Side-chain changes in a minibinder against an Ashivirus DUF7222 protein

The target is a DUF7222 domain-containing protein from Ashivirus.

Target sequence: MTDLYNALCDRFDDMDEIKDVAEYGCAAGVSGFIYSTELAEFFDKHEEEIEDELDALGYRFQDLVDTDEFYTMQEIKEKAVWVIVETFCHNKVDAAYDAA

Starting binder sequence: PLTREERLERIAEEFREEYGARVGGRWDEIVAEAYRFVAENAPEDQAEKAFEQGLSLAYWEARRR

Predicted structure:
């Protein structure tokens, strides 16, 4: 278990929201964290693990941006953490289903 | 008021304060790539935001190596 995984488990522990992210790609509590002032500190604390996870998923940071807009560093970090949280939520739902 | 060049230099300086140590000797490469990105892609009124994206993407690409 990584420090990032433990941090995700601590922060996203509401199974209803986890299922909403997995099914619909959004949940109010998850969005409230990601678009908060806390995000930059979270990203910077776990930067290497976040980078490694994106690499493992086949994402480069340039894949997170659209061609028609320009994004700040903060906005790119938000998109990166969304990818990681969505993956985390899908894995949690899959694990719960398999354990049922 | 600051010129465009002065504003971009301030953005690069702030980025370097936060991220420069993490990339060591590749900093000049990151900055050059960001200026190229702006020159190729950005309308004048979006140059600052484009420069920040160029720095950010070049930064993470440099870290992959």
């Amino acid at each position: 278990m990584t420090d990032l995984y433990n941090a995700l488990c601590d922060r996203f522990d509401d199974m209803d929201e986890i299922k909403d992210v997995a099914e619909y790609g959004c949940a109010a509590g998850v969005s409230g964290f990601i678009y908060s002032t806390e995000l930059a500190e979270f990203f910077d604390k776990h930067e290497e693990e976040i980078e490694d996870e994106l690499d493992a998923l086949g994402y480069r940071f340039q894949d997170l941006v659209d061609t028609d807009e320009f994004y700040t560093m903060q906005e790119i970090k938000e998109k990166a953490v969304w990818v990681i949280v969505e993956t985390f939520c899908h894995n949690k739902v899959d694990a719960a289903y398999d354990a049922a | 008021p600051l010129t465009r060049e002065e504003r971009l230099e301030r953005i690069a300086e702030e980025f370097r304060e936060e991220y420069g140590a993490r990339v060591g000797g590749r900093w000049d490469e990151i900055v050059a790539e960001a200026y190229r990105f702006v020159a190729e892609n950005a309308p004048e009124d979006q140059a600052e935001k484009a420069f920040e994206q160029g720095l950010s993407l070049a930064y993470w690409e440099a870290r992959r190596r």

All structures and binding effects described here are computed predictions, not experimental measurements.

Step 1 makes the change A50→S in the binder's third helix, where alanine packs against target F70. The predicted effect on binding is a loss, and the starting design remains the current lead. Serine still touches F70, and binder Q53 adds contact with target Y71. A polar hydroxyl may be a poorer neighbor for the aromatic ring than a plain methyl group.

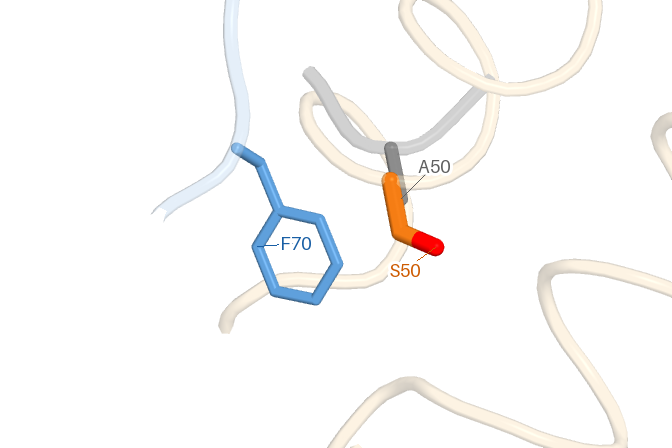
Binder A50→S beside target F70, with the old side chain in gray, the new one in orange and target residues in blue. Throughout, dashed lines are the polar contacts of just the one model drawn; some don't hold up in repeat predictions, and the text doesn't count them.

Step 2 combines F37→W/A50→Y. Binder F37, in the second helix, shares target F70 with A50. Following these changes, predicted binding is sharply reduced, and both are dropped. The model finds no reliable placement for the binder. Enlarging both side chains plausibly crowds out the F70 ring, though either could be responsible.

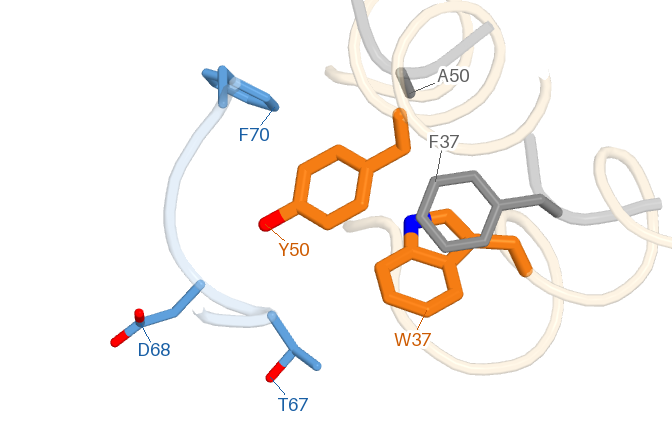
Binder F37→W/A50→Y with target T67, D68 and F70.

Step 3 tests Q53→K/R64→M in the third helix. Binder Q53 rests on target V65 and F70 and hydrogen bonds to the backbone of Y71, while binder R64 forms a salt bridge with target D55 and lies against the like-charged R60. This variant is predicted to bind far worse and is set aside. Its position on the target is uncertain. Placing a charge against the target loop and giving up the salt bridge are both possible causes.

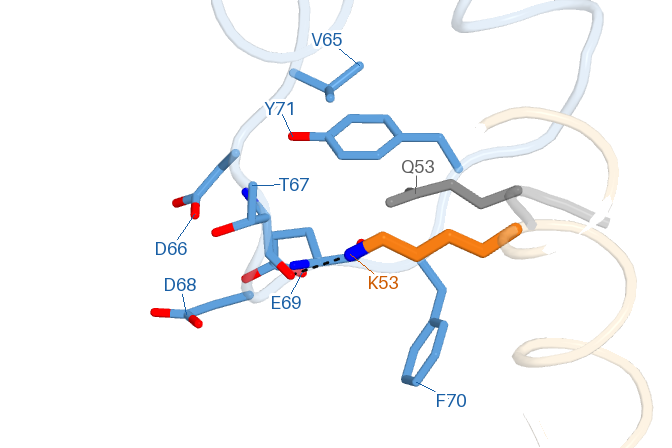
Binder Q53→K beside the target stretch from V65 to Y71.

Step 4 makes Q53→T alone, replacing the same glutamine that contacts target V65, F70 and Y71. Compared with the current lead, it produces tighter predicted binding and is carried forward. Threonine leaves V65 but keeps the F70 contact and the hydrogen bond to the Y71 backbone, and its own backbone now bonds to that of Y71 too. The shorter side chain may let the helix sit closer to the target loop.

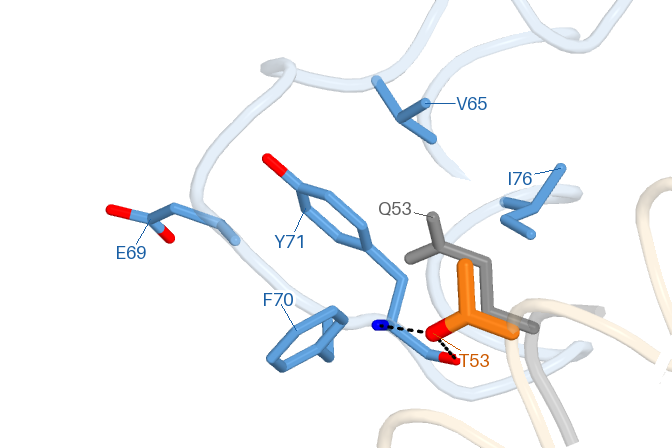
Binder Q53→T with target V65, E69, F70, Y71 and I76.

Step 5 reverses a charge in the third helix with E52→K. In the current lead, this glutamate lies against target T72 and hydrogen bonds to the backbone of M73. After the change, the binder is expected to bind about as before, and E52 stays. Lysine retains the T72 contact without the hydrogen bond, which suggests that neither that bond nor the negative charge is essential.

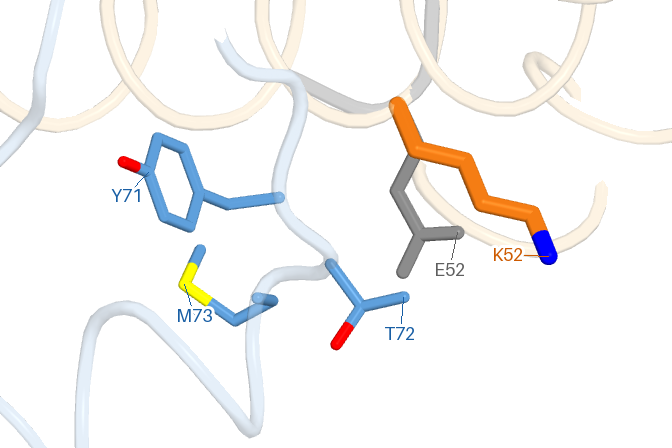
Binder E52→K with target Y71, T72 and M73.

Step 6 applies F15→W/R22→H to the first helix. Binder F15 touches target M73, and binder R22 forms salt bridges with target D44 and E47. The binding prediction for the pair is a loss, so neither is kept. Tryptophan still reaches M73, but histidine makes no lasting contact, and binder T53 and Y59 lose their packing against target F70 and M73, respectively. A shorter, mostly neutral histidine probably serves the acidic patch poorly, although the bulkier tryptophan may also shift the fit.

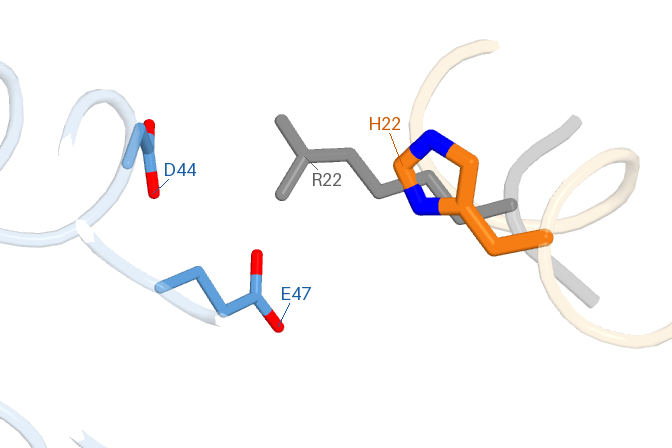
Binder R22→H with target D44 and E47.

Step 7 introduces I11→V/S56→A. Binder I11, in the first helix, has no consistent contact with the target, while S56, in the third, sits against target M73. Following these changes, predicted binding is enhanced, and the variant becomes the current lead. V11 also stays clear of the target, and A56 only grazes M73 and I76. Binder L57 now reaches target V65, binder W60 trades packing on target E47 for hydrogen bonds to E47 and E51, and binder T53 loses its packing on F70. Alanine favors helices and may suit this nonpolar spot, but its contribution cannot be separated from that of V11.

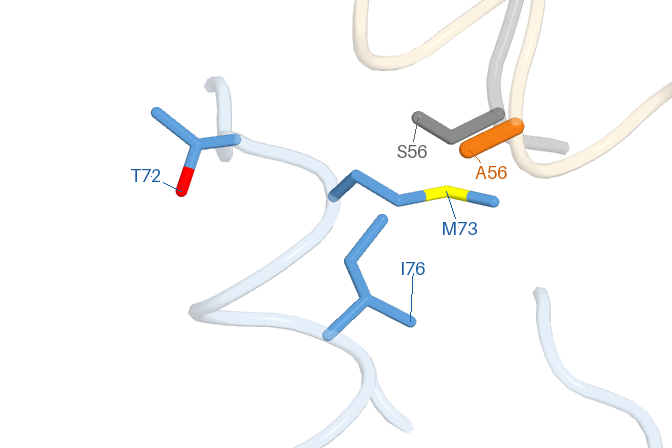
Binder S56→A with target T72, M73 and I76.

Step 8 tests W60→Y/R63→H in the third helix. Binder W60 lies among target F43, E51, F61, M73, I76 and K77 and hydrogen bonds to E47 and E51, and binder R63 forms salt bridges with those same glutamates. The variant is predicted to bind worse and is discarded. Tyrosine keeps much of the packing and the bond to E47 but no longer reaches I76 or K77. Histidine offers only a hydrogen bond to E51, and binder Y59 loses its bond to E47. The missing salt bridges are a likely cost, though the tyrosine may contribute.

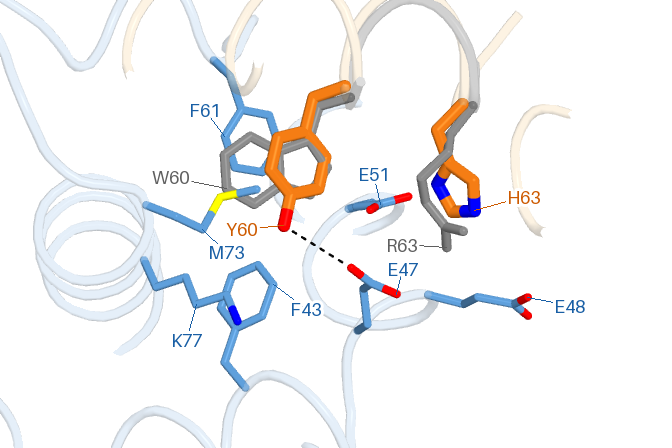
Binder W60→Y/R63→H with target F43, E47, E48, E51, F61, M73 and K77.

Step 9 pairs E52→R/T53→A. Binder E52 contacts target T72 and the M73 backbone, and binder T53 hydrogen bonds to the backbone of target Y71. Relative to the current lead, the pair gives much looser predicted binding and is not retained. Arginine finds no stable partner, and alanine touches F70 without bonding to Y71. Binder K49 also loses its contact with Y71 and its salt bridge to target E75. Since lysine is tolerated at position 52, removal of the threonine is the stronger suspect, but arginine need not behave like lysine.

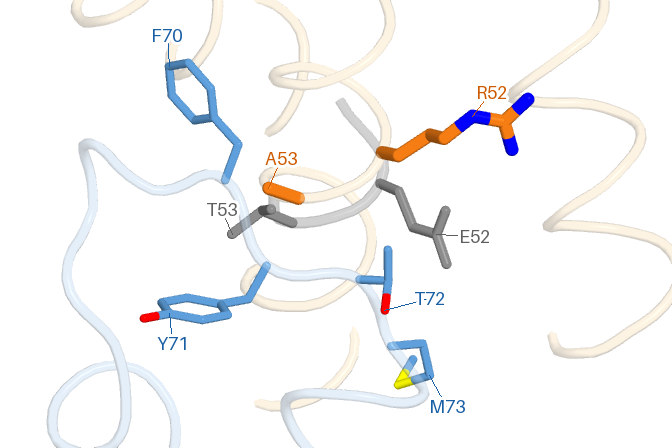
Binder E52→R/T53→A with target F70, Y71, T72 and M73.

Step 10 makes F37→L/A50→I, at binder positions that both pack against target F70. After these changes, the binder is expected to bind more loosely, and the current lead stands. Isoleucine touches F70, but leucine does not hold contact, and binder N41, P43 and Q46 also come away from the ring. A new hydrogen bond from binder K49 to the F70 backbone appears not to compensate. The pocket around F70 seems to depend on shape as well as nonpolar character.

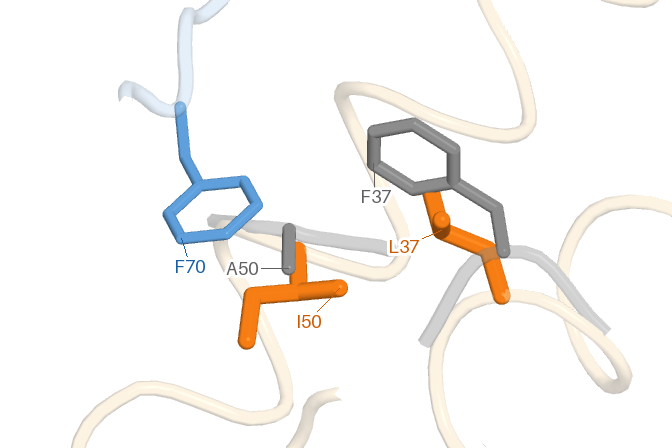
Binder F37→L/A50→I with target F70.

Step 11 combines Y19→S/Q46→E. Binder Y19, in the first helix, packs against target M73 and hydrogen bonds to K77, while binder Q46, in a loop, touches target F70. The predicted result is a loss of binding, and both changes are dropped. Glutamate preserves the F70 contact, whereas serine no longer engages the target. Uncovering M73 and releasing K77 could explain the result, as could adding negative charge near an acidic target.

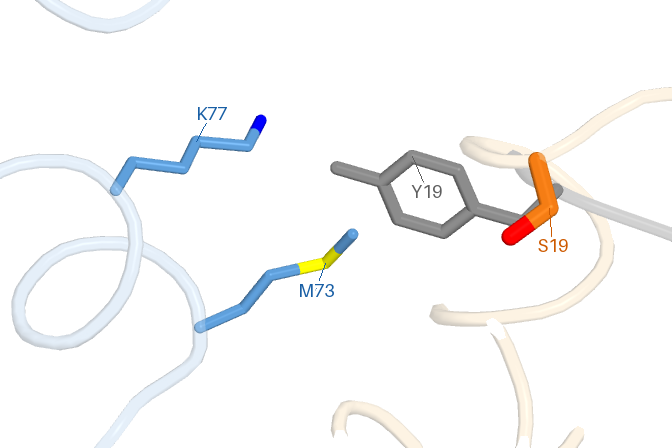
Binder Y19→S with target M73 and K77.

Step 12 applies E52→M/E61→D to the third helix. Binder E52 contacts target T72 and the M73 backbone, and binder E61 forms a salt bridge with target R60. Following these changes, predicted binding is reduced, so the glutamates remain. Methionine only brushes Y71 and T72, and aspartate makes marginal contact with Q62 in place of the salt bridge. Aspartate may be too short to reach R60, although weaker packing at position 52 could matter as well.

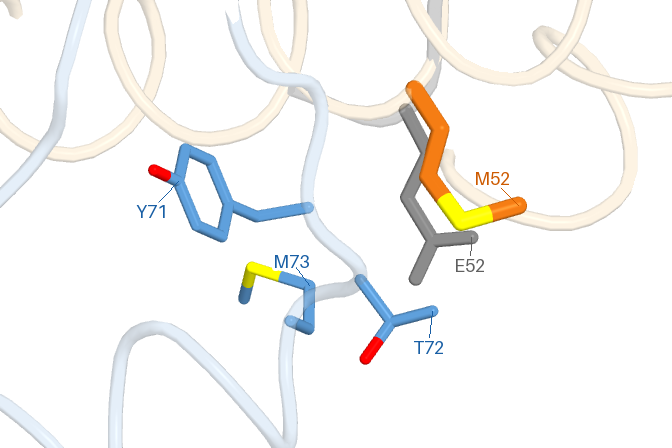
Binder E52→M with target Y71, T72 and M73.

Step 13 tests Y19→F/K49→Q. Binder Y19 contacts target M73 and K77, while binder K49, in the third helix, lies along target F70 and Y71 and forms a salt bridge with E75. This variant is predicted to bind worse and is not adopted. Phenylalanine keeps the M73 contact but has no hydroxyl for K77. Glutamine makes only faint contact with F70 and Y71 and has no charge to pair with E75. Either missing polar interaction could account for the decline.

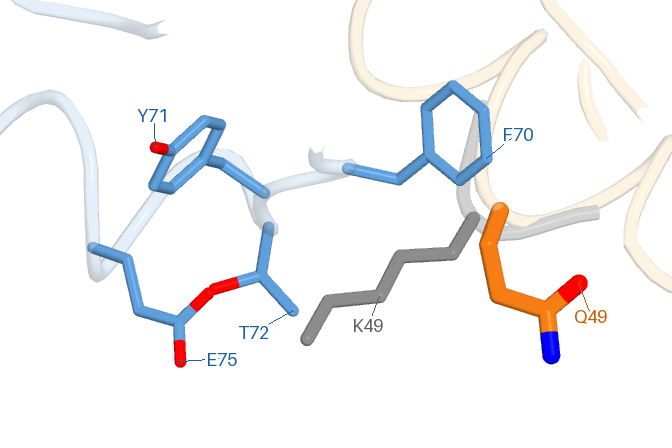
Binder K49→Q with target F70, Y71, T72 and E75.

Step 14 makes K49→R alone, replacing the lysine that engages target F70, Y71 and E75. Against the current lead, it produces roughly equivalent predicted binding, and lysine is retained. Arginine keeps the F70 packing and the E75 salt bridge, exchanging the Y71 contact for a hydrogen bond to the F70 backbone. Together with the glutamine variant, this suggests that a long, positive side chain matters more than which one it is.

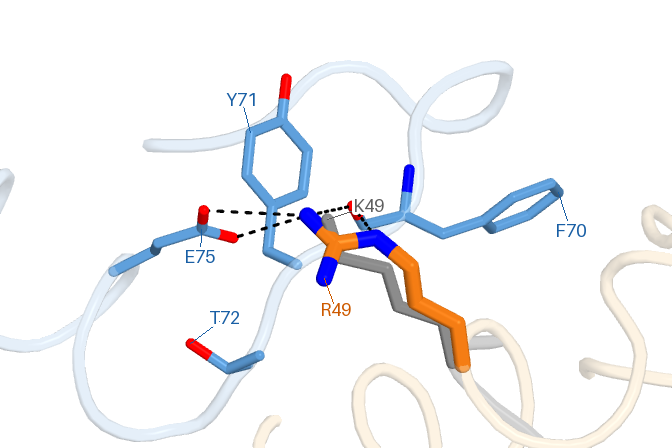
Binder K49→R with target F70, Y71, T72 and E75.

Step 15 introduces R26→L/W60→F. Binder R26, in the second helix, has no regular target contact, while W60 occupies the site around target F43, F61 and M73 and hydrogen bonds to E47 and E51. After these changes, the binder is expected to bind tighter, and this variant becomes the current lead. L26 stays off the target. F60 packs against F43, E51, F61 and M73, giving up the hydrogen bonds and the contacts with I76 and K77, and binder Y59 gains packing on E47. Those bonds therefore appear dispensable. A smaller, wholly nonpolar ring may fit the site better, though leucine could also help by stabilizing the binder.

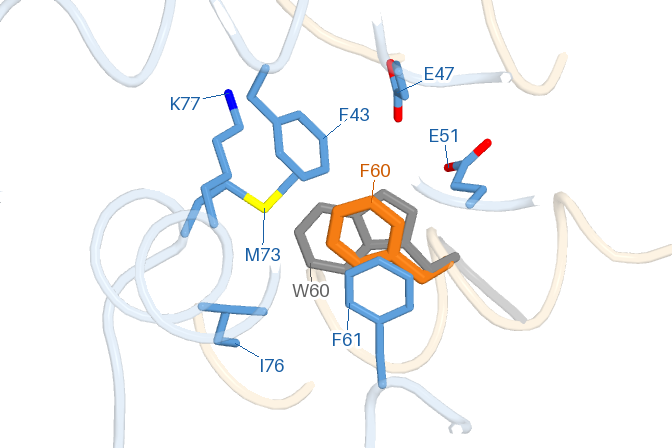
Binder W60→F with target F43, E47, E51, F61, M73, I76 and K77.

Step 16 pairs E52→M/F60→R. Binder E52 contacts target T72 and the M73 backbone, and binder F60 sits among target F43, E51, F61 and M73. The binding prediction is a large loss, and neither change is kept. No dependable bound arrangement emerges. Methionine at 52 accompanies a smaller loss in step 12, so the likelier main cause is a charged arginine replacing the ring in a largely hydrophobic site, despite the glutamates nearby.

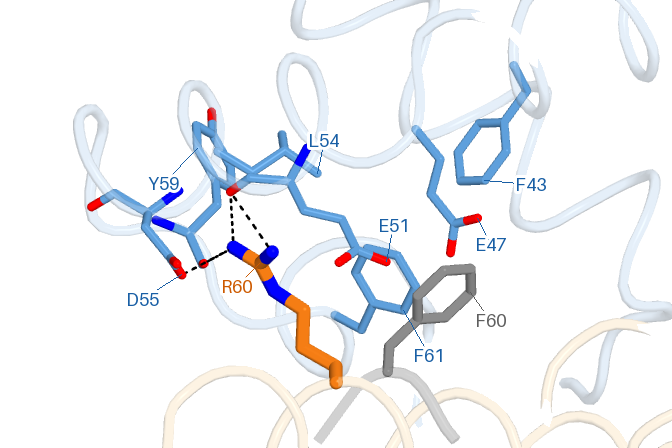
Binder F60→R with target F43, E47, E51, L54, D55, Y59 and F61.

The best design overall comes from step 15 and carries I11→V/R26→L/Q53→T/S56→A/W60→F. It is predicted to bind far better than the starting design, and its interface is modelled with confidence.

Final binder sequence: PLTREERLERVAEEFREEYGARVGGLWDEIVAEAYRFVAENAPEDQAEKAFETGLALAYFEARRR

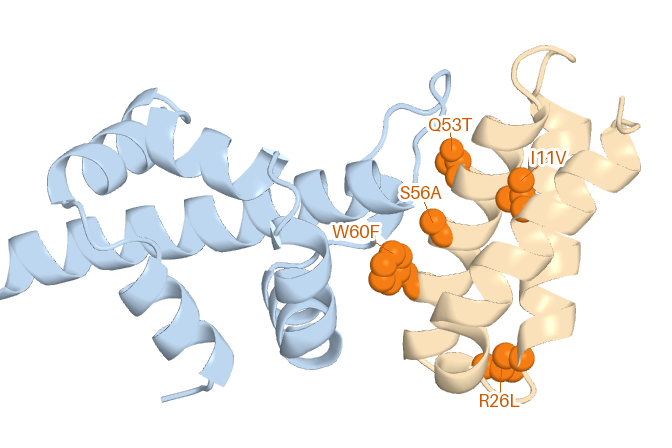
The final complex, with the target in pale blue, the binder in pale orange and side chains that differ from the start as orange spheres.

The predictions favor a binder that covers the target's nonpolar groups with closely fitted side chains. Target F70 is best enclosed by binder F37 and a small A50, supported by N41, P43 and Q46. The site around target F43, F61 and M73 favors an aromatic ring at binder position 60, with phenylalanine in the best design and F15, Y19, L57 and Y59 packing nearby. Threonine at binder position 53, bonded to the target's Y71 backbone, is the only improvement traced to a single change, and alanine appears to suit position 56.

Around this core, the predictions favor long, complementary side chains: binder R22 and R63 for the acidic patch of target D44, E47 and E51, binder R64 for D55, lysine or arginine at 49 for E75, binder E61 for target R60, and the hydroxyl of binder Y19 for K77. Position 52 accepts glutamate or lysine. They disfavor bulkier or polar residues at 50, a charge at 60, loss of the Y71 backbone bond, and shortening or neutralizing the salt-bridge partners, although most of these inferences rest on paired changes.